The target was a bacterial tRNA (guanine-N(1)-)-methyltransferase C-terminal domain-containing protein, possibly just one domain of it: MYLYIGLVHYPVYNKNSKIIASAITTVDLHDLSRLARTYNARKFFVITPLEDQQLLVEKVIRHWTKGYGARYNPNRKEAIELVAVSPSLEQTIEKITEFEGKTPLIIATDASKENGRYISYEKARSIVFNDDVVILIFGTAWGLDKTVLNQADYVLDPVSGRMGYNHLSVRAAAAIILDRLAGARL

The starting binder was a nanobody: QVQLQESGGGLVQAGGSLRLSCAASGRYSRFLINGWFRKAPGKEREFVAAIRWFTGTTYYADSVKGRFAFSRDNAKNTVYLQMNSLKPEDTAVYYCVATLRLSDDYPSEDVYEYWGQGTQVTVSS

Backbone model:
Amino acid sequence: MYLYIGLVHYPVYNKNSKIIASAITTVDLHDLSRLARTYNARKFFVITPLEDQQLLVEKVIRHWTKGYGARYNPNRKEAIELVAVSPSLEQTIEKITEFEGKTPLIIATDASKENGRYISYEKARSIVFNDDVVILIFGTAWGLDKTVLNQADYVLDPVSGRMGYNHLSVRAAAAIILDRLAGARL
Amino acid sequence: QVQLQESGGGLVQAGGSLRLSCAASGRYSRFLINGWFRKAPGKEREFVAAIRWFTGTTYYADSVKGRFAFSRDNAKNTVYLQMNSLKPEDTAVYYCVATLRLSDDYPSEDVYEYWGQGTQVTVSS
Repeated sequence: MYLYIGLVHYPVYNKNSKIIASAITTVDLHDLSRLARTYNARKFFVITPLEDQQLLVEKVIRHWTKGYGARYNPNRKEAIELVAVSPSLEQTIEKITEFEGKTPLIIATDASKENGRYISYEKARSIVFNDDVVILIFGTAWGLDKTVLNQADYVLDPVSGRMGYNHLSVRAAAAIILDRLAGARL
Repeated sequence: QVQLQESGGGLVQAGGSLRLSCAASGRYSRFLINGWFRKAPGKEREFVAAIRWFTGTTYYADSVKGRFAFSRDNAKNTVYLQMNSLKPEDTAVYYCVATLRLSDDYPSEDVYEYWGQGTQVTVSS
């Protein structure tokens, strides 16, 4: 399994359908890095062009991998060690390609259902468990920009209940999706 | 293993058009930059065009701007060079090129790790 996770802060939409760079939250860093560790992802990329946000992520990484946090909570250190910062999705794909020797398949998550090659969770799981290099990307704010979705190889159906509610936080959606794609099935 | 294969070359009269295709083999053979170079008899190999895969941004040599158009089909993992208003000086062997690395030095041959075998384009007067 050659699974990567990306949290995209730019380009994403705000509530008025304008393209923005969303702010990083430290709770996302901790929760998604724990998910990445739990499901044996190789790296968790935080993707933002904003230099002050990149420095914030690097400060969190240092605190929990080398500073007081590393001595206080070694389990959190193991998760945070998977976090990497990248200025763009294109550079993230280049880094993965450099490490793995081939370009990753891009699987995006989206609630809009307007464009893209939608894929079932069963099919996406088969891709994750074969020899393919895969990056699973999540959008922040009001979702991934259309141009990002058009570059994805596949788009997953949104997580929804029986009555069509599909407004989960990114951390909750990521937990459900990662368990469907990379979790044990009994 | 990635292989590049060109097609669509041939003989055409001046003012005519050809469309070159370049297909890459393999499931993950998508490149970060695709390009075309050409070699005319007695001349050095020269840059023709490039496209950045993720952004779709295209670049052209001055000699072909406005006449050639680069495009791609991600579903078929194929790139195309539409060549219009062809001139006898466009006669050359055209090479499809590609790299798994980003580079701003896209006109340089050294950027590209992967090269096709070439396809002949001949423009008669």

Residues are numbered sequentially along each chain, without an antibody numbering scheme. All structures and effects described here were predicted, and none was measured.

The site centred on an acidic helical stretch of the target, Leu89 to Glu98, with the following loop and nearby Gln151 and Asp153. In the binder's CDR1, Arg27 and Arg30 formed salt bridges with target Asp132 and Asp153. In CDR2, Arg52 paired with target Glu90, while Phe54 rested against Leu89, Glu90, Ile93 and Gln151. CDR3 lay along the helix through Leu100, Arg101 and Leu102.

## Design 1: positions 30 and 101

Isoleucine in place of Arg30 and tyrosine in place of Arg101 were predicted to impair binding severely. Arg30 had made a backbone hydrogen bond to target Thr103 alongside its salt bridge, and Arg101 had paired with target Glu98. The variant could not be placed reliably, perhaps because neutral side chains cannot replace those charge pairs. The starting design remained the running best.

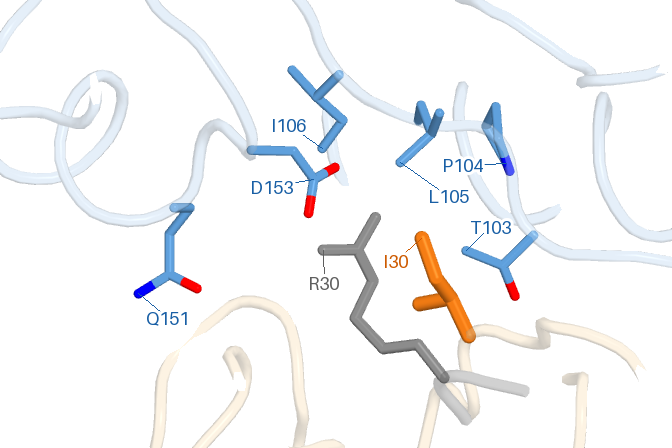
Isoleucine in place of Arg30 (old side chain gray, new orange), laid onto the earlier pose near target Thr103 and Asp153 (blue). Each close-up shows one of several predicted models, with close polar atoms joined by dashes; a bond that most other predictions lack is treated as absent in the text.

## Design 2: positions 100 and 101

With lysine in place of both Leu100 and Arg101, predicted affinity increased, and both edits were kept. Lys100 only brushed target Glu94, Thr97 and Thr103, where leucine had packed on Thr97. Lys101 grazed Glu94, and the Glu98 salt bridge disappeared. Elsewhere, binder Arg30 gained target Ile106 while Tyr28 left Leu105. These contacts hardly explain the gain, though extra positive charge may suit the acidic helix.

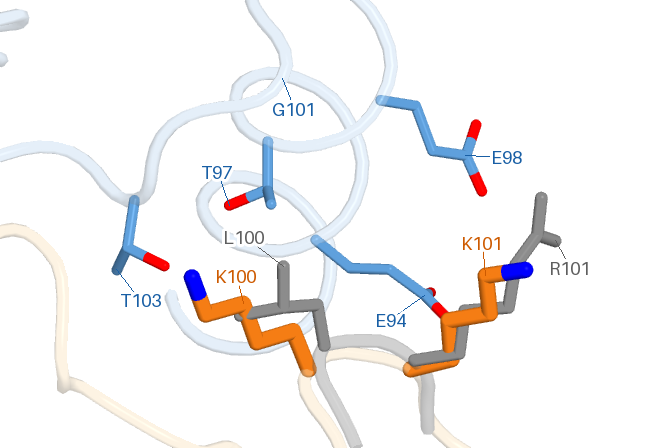
Lysine in place of Leu100 and Arg101, with target Glu94, Thr97 and Glu98.

## Design 3: positions 30, 100 and 102

Phenylalanine in place of Arg30 and Leu102, with glycine in place of Lys100, gave what was expected to be a much weaker binder. Arg30 had packed on target Thr103 and Ile106 and bonded to Asp153 and the Gln151 backbone. Leu102 had covered target Glu90, Gln91 and Glu94, whereas Lys100 had made little contact. No dependable pose emerged, so blame could not be assigned, and the edits were dropped.

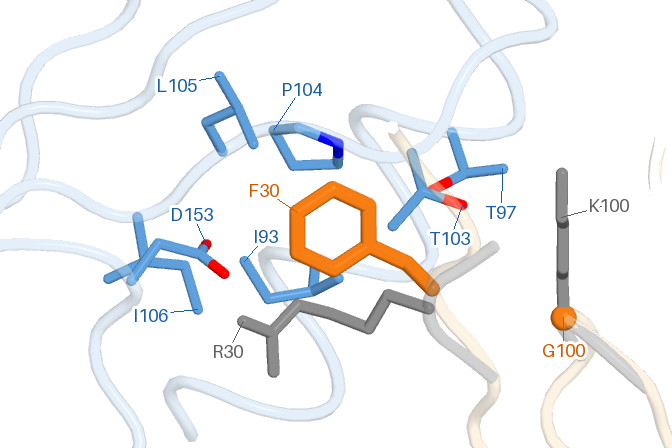
Phenylalanine in place of Arg30 and glycine in place of Lys100, laid onto the earlier pose near target Thr97, Thr103 and Asp153.

## Design 4: positions 30 and 102

Predicted affinity was far lower with lysine in place of Arg30 and isoleucine in place of Leu102. These conservative edits left the binding position uncertain and were discarded. Lysine keeps the charge but lacks arginine's broad hydrogen-bonding group, which may have been needed to reach both target Asp153 and Gln151. Alternatively, isoleucine's branching near the backbone may have disturbed the main-chain hydrogen bond to target Glu94.

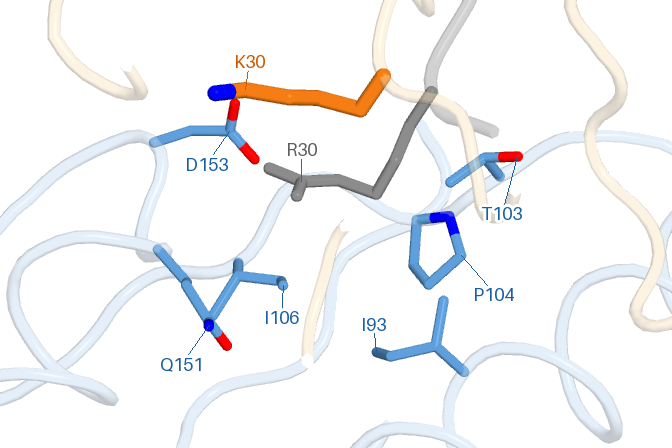
Lysine in place of Arg30, with target Thr103, Gln151 and Asp153.

## Design 5: positions 29, 100 and 113

Arginine in place of Ser29, tryptophan in place of Lys100 and glutamine in place of Glu113 were together predicted to boost binding. Tryptophan settled against target Thr97 and Thr103, which lysine had only skimmed, plausibly because its flat ring offered more surface. Positions 29 and 113 had no lasting contact before or after, but both edits made the binder more positive and may have contributed. This became the running best.

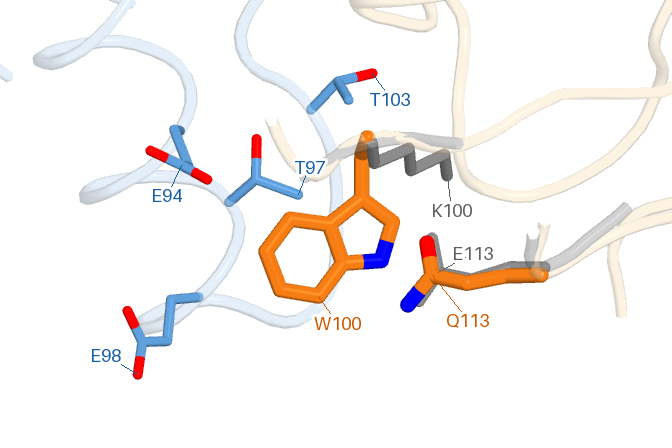
Tryptophan in place of Lys100 and glutamine in place of Glu113, with target Thr97 and Thr103.

## Design 6: positions 28 and 54

Isoleucine in place of Tyr28 and tyrosine in place of Phe54 were predicted to improve binding, and both were carried forward. Ile28 only skimmed the target loop where tyrosine had packed on Lys102 and Thr103. Tyr54 kept target Glu90, Ile106 and Gln151, exchanged Leu89 for Ile93, and made a backbone hydrogen bond to Gln151. Binder Leu32 also reached Ile93, while Trp53 lost its bond to Gln151. Better burial of hydrophobic Ile93 may have outweighed the losses.

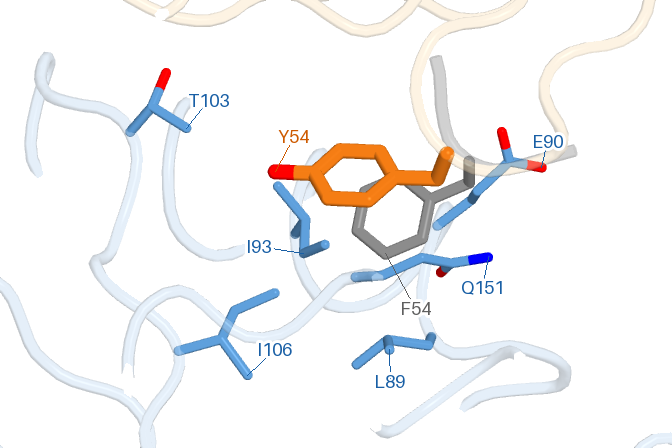
Tyrosine in place of Phe54, with target Leu89, Glu90, Ile93 and Gln151.

## Design 7: positions 28 and 54

Tryptophan in place of Ile28 and arginine in place of Tyr54 were predicted to diminish binding greatly. No convincing complex formed in the model, and neither edit was retained. Arginine may have brought unwelcome charge to the partly hydrophobic patch around target Ile93 and Ile106, or tryptophan may have crowded the loop at Gly101.

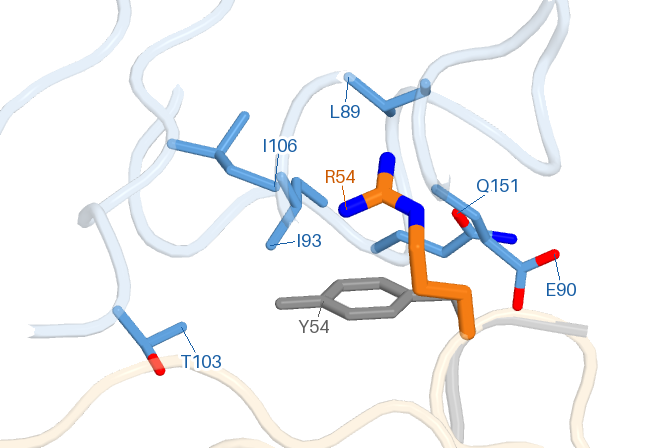
Arginine in place of Tyr54, laid onto the earlier pose near target Glu90, Ile93 and Ile106.

## Design 8: positions 54 and 56

The design with valine in place of Tyr54 and tyrosine in place of Gly56 was expected to be a stronger binder and became the running best. Valine sat against target Leu89 and Glu90, giving up Ile93, Ile106 and Gln151. Tyr56 lightly touched target Thr147 and Gln151, where glycine had made no steady contact, and binder Arg30 gained packing on Thr103. Position 54 apparently did not need a ring, at least with one at 56.

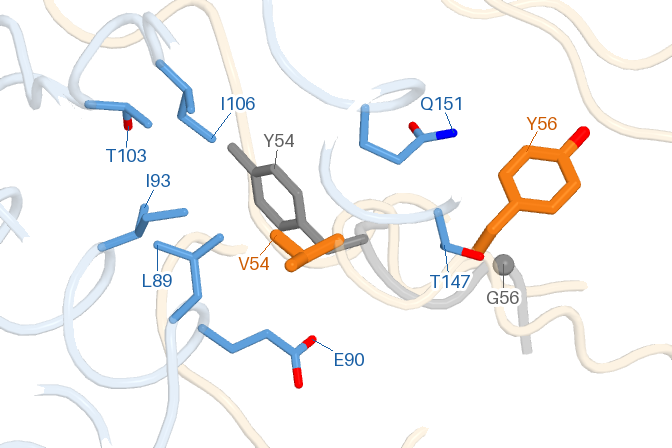
Valine in place of Tyr54 and tyrosine in place of Gly56, with target Leu89, Glu90, Thr147 and Gln151.

## Design 9: positions 28 and 100

Predicted affinity decreased sharply with asparagine in place of Ile28 and lysine in place of Trp100, so both were rejected. Ile28 had by now rested on target Gly101, and Trp100 on Glu94, Thr97 and Glu98. The variant had no trustworthy pose. Lys100 had been tolerated earlier, so either polar Asn28 was responsible or the interface had come to depend on tryptophan.

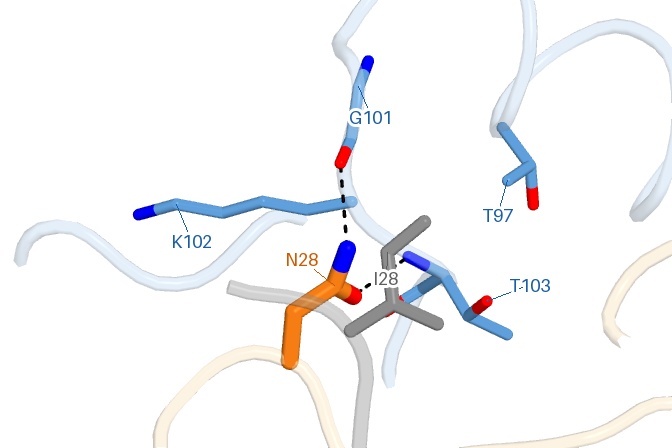
Asparagine in place of Ile28, with target Gly101, Lys102 and Thr103.

## Design 10: positions 27 and 100

Phenylalanine in place of Arg27 and asparagine in place of Trp100 were predicted to impair binding greatly and were set aside. Arg27 had been hydrogen bonding to the backbone of target Glu100 and Gly101, which a phenyl ring cannot do. Asparagine also offered much less surface for the helix. Either loss could explain why the binder found no clear position.

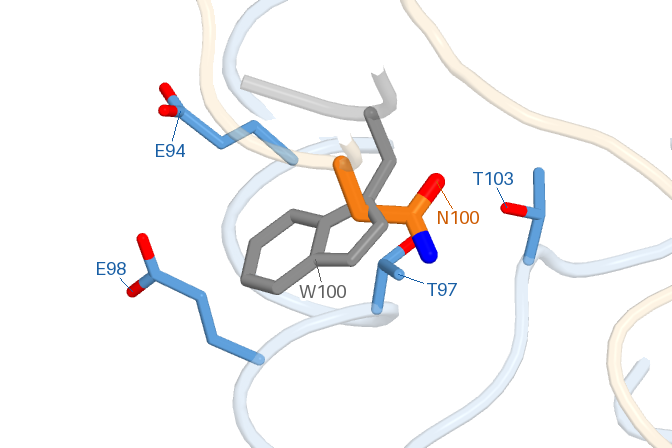
Asparagine in place of Trp100, with target Glu94, Thr97 and Glu98.

## Design 11: positions 54, 56 and 100

With leucine in place of Val54 and Trp100, and glycine in place of Tyr56, predicted affinity was lower. Leu54 added packing and a backbone hydrogen bond to target Gln151, but Gly56 made no steady contact, and Leu100 kept only Thr97. Binder Arg27 and Ile28 also loosened from target Gly101, though Ile28 gained Lys102. Removing the rings probably cost more than Leu54 returned. The running best stood.

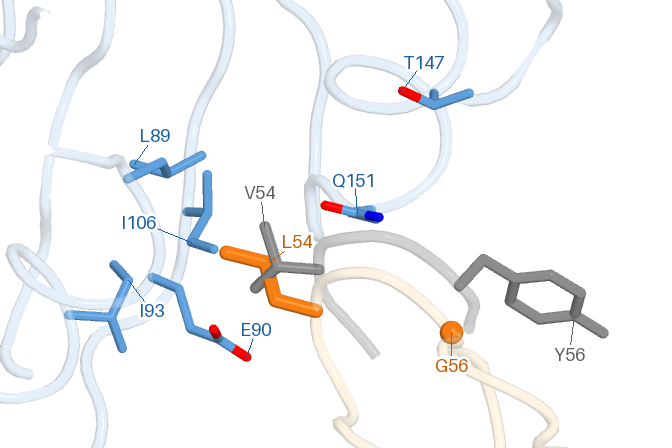
Leucine in place of Val54 and glycine in place of Tyr56, with target Leu89, Thr147 and Gln151.

## Design 12: positions 55, 102 and 106

Predicted affinity was higher with valine in place of Thr55, tyrosine in place of Leu102 and threonine in place of Tyr106. Val55 packed on target Glu90, which threonine had only grazed, and binder Leu32 joined it. Tyr102 stayed against target Glu90 and Gln91, losing packing on Glu94 but keeping the backbone hydrogen bond. Position 106 remained out of steady contact. Covering Glu90's nonpolar stem may have helped, and all three edits entered the running best.

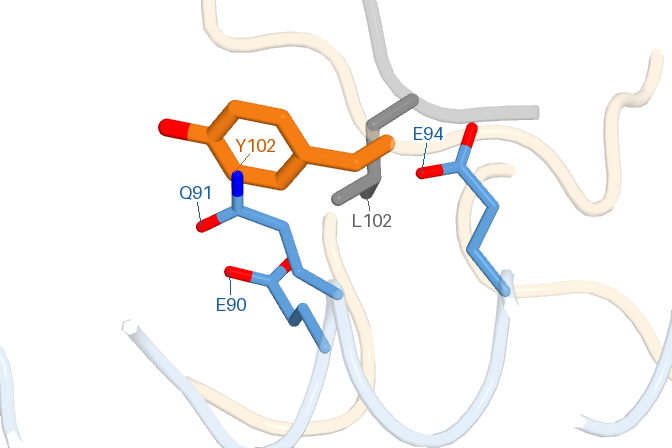
Tyrosine in place of Leu102, with target Glu90, Gln91 and Glu94.

## Design 13: positions 52, 56 and 102

Aspartate in place of Arg52, tryptophan in place of Tyr56 and lysine in place of Tyr102 were predicted to diminish binding drastically. The pose became unreliable, and the edits were abandoned. Aspartate would face like-charged target Glu90 where arginine had made a salt bridge, a likely penalty. The other edits could also have disrupted Tyr56's packing on target Gln151 and Tyr102's on the helix.

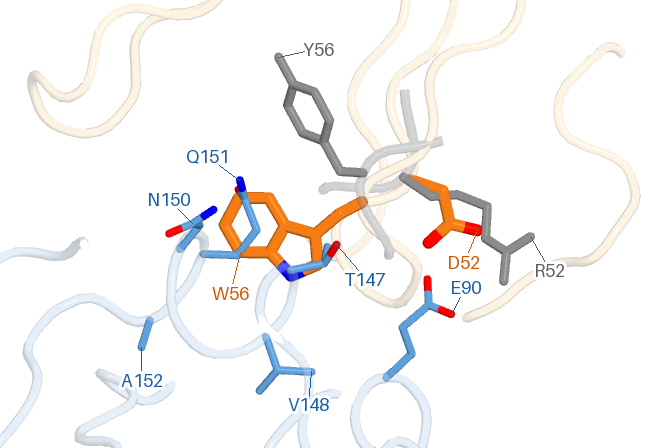
Tryptophan in place of Tyr56 and aspartate in place of Arg52, laid onto the earlier pose near target Glu90 and Gln151.

## Design 14: positions 56 and 102

Glycine in place of Tyr56 and leucine in place of Tyr102 yielded an expected much weaker binder, which was not kept. Gly56 only brushed target Thr147 and Gln151, losing the ring's packing on Gln151. Leu102 preserved tyrosine's contacts and added packing on target Glu94. Both residues had served in earlier running bests, and the contacts did not explain so large a drop.

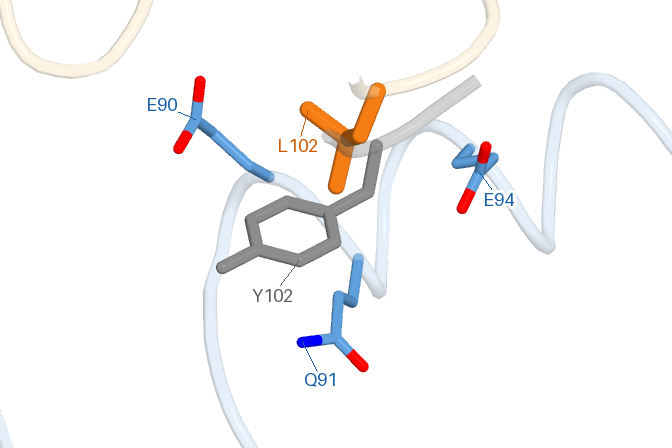
Leucine in place of Tyr102, with target Glu90, Gln91 and Glu94.

## Design 15: positions 27 and 28

Predicted affinity decreased steeply with glutamine in place of Arg27 and aspartate in place of Ile28, and the running best was unchanged. Gln27 lost arginine's backbone bonds and packing at the target loop, while Asp28 left Gly101 and barely reached Lys102. Binder Arg29 gained target Lys102, but Leu32 lost Glu90. The shorter glutamine and added negative charge probably suited this edge poorly.

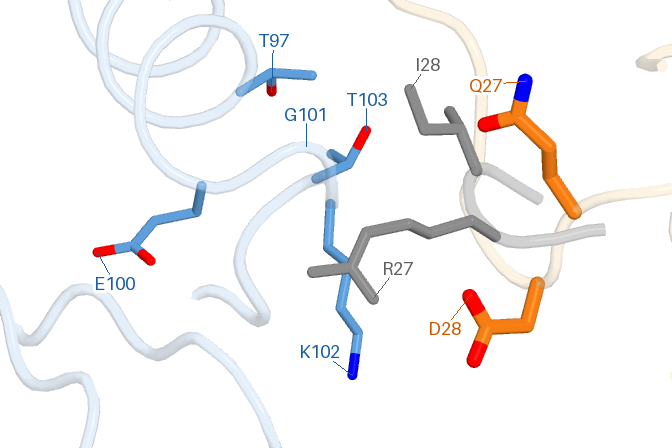
Glutamine in place of Arg27 and aspartate in place of Ile28, with target Glu100, Gly101 and Lys102.

## What the predictions favor

Design 12 was the overall best, with a confidently modelled interface and far higher predicted affinity than the start: QVQLQESGGGLVQAGGSLRLSCAASGRIRRFLINGWFRKAPGKEREFVAAIRWVVYTTYYADSVKGRFAFSRDNAKNTVYLQMNSLKPEDTAVYYCVATWKYSDDTPSEDVYQYWGQGTQVTVSS

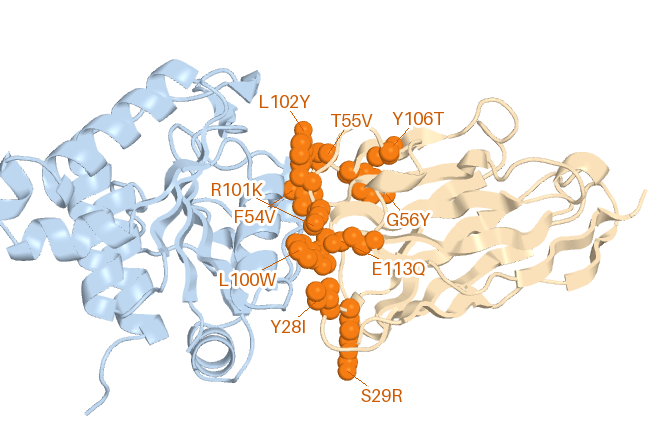
The final complex, with the target pale blue, the binder pale orange and side chains that differ from the start as orange spheres.

Because edits always came in groups, each preference is an inference. The predictions favor binder arginines at 27, for the backbone of target Glu100 and Gly101, at 30, for Asp153, and at 52, for Glu90. Framework Arg72 also hydrogen bonded to target Gln151.

Between these anchors, they favor nonpolar packing: binder Ile28 on target Gly101, Leu32 on Glu90, Ile93 and Glu94, and Val54 and Val55 around Glu90. Aromatic rings suited binder 56, against target Gln151, and 100, against Glu94, Thr97 and Glu98. Binder Lys101 lay against Glu94, and position 102 held a backbone hydrogen bond to it with either tyrosine or leucine.

The predictions argue against replacing the three anchoring arginines, adding negative charge at 28 or 52, putting arginine at 54, or removing the rings at 56 and 100 once they are established.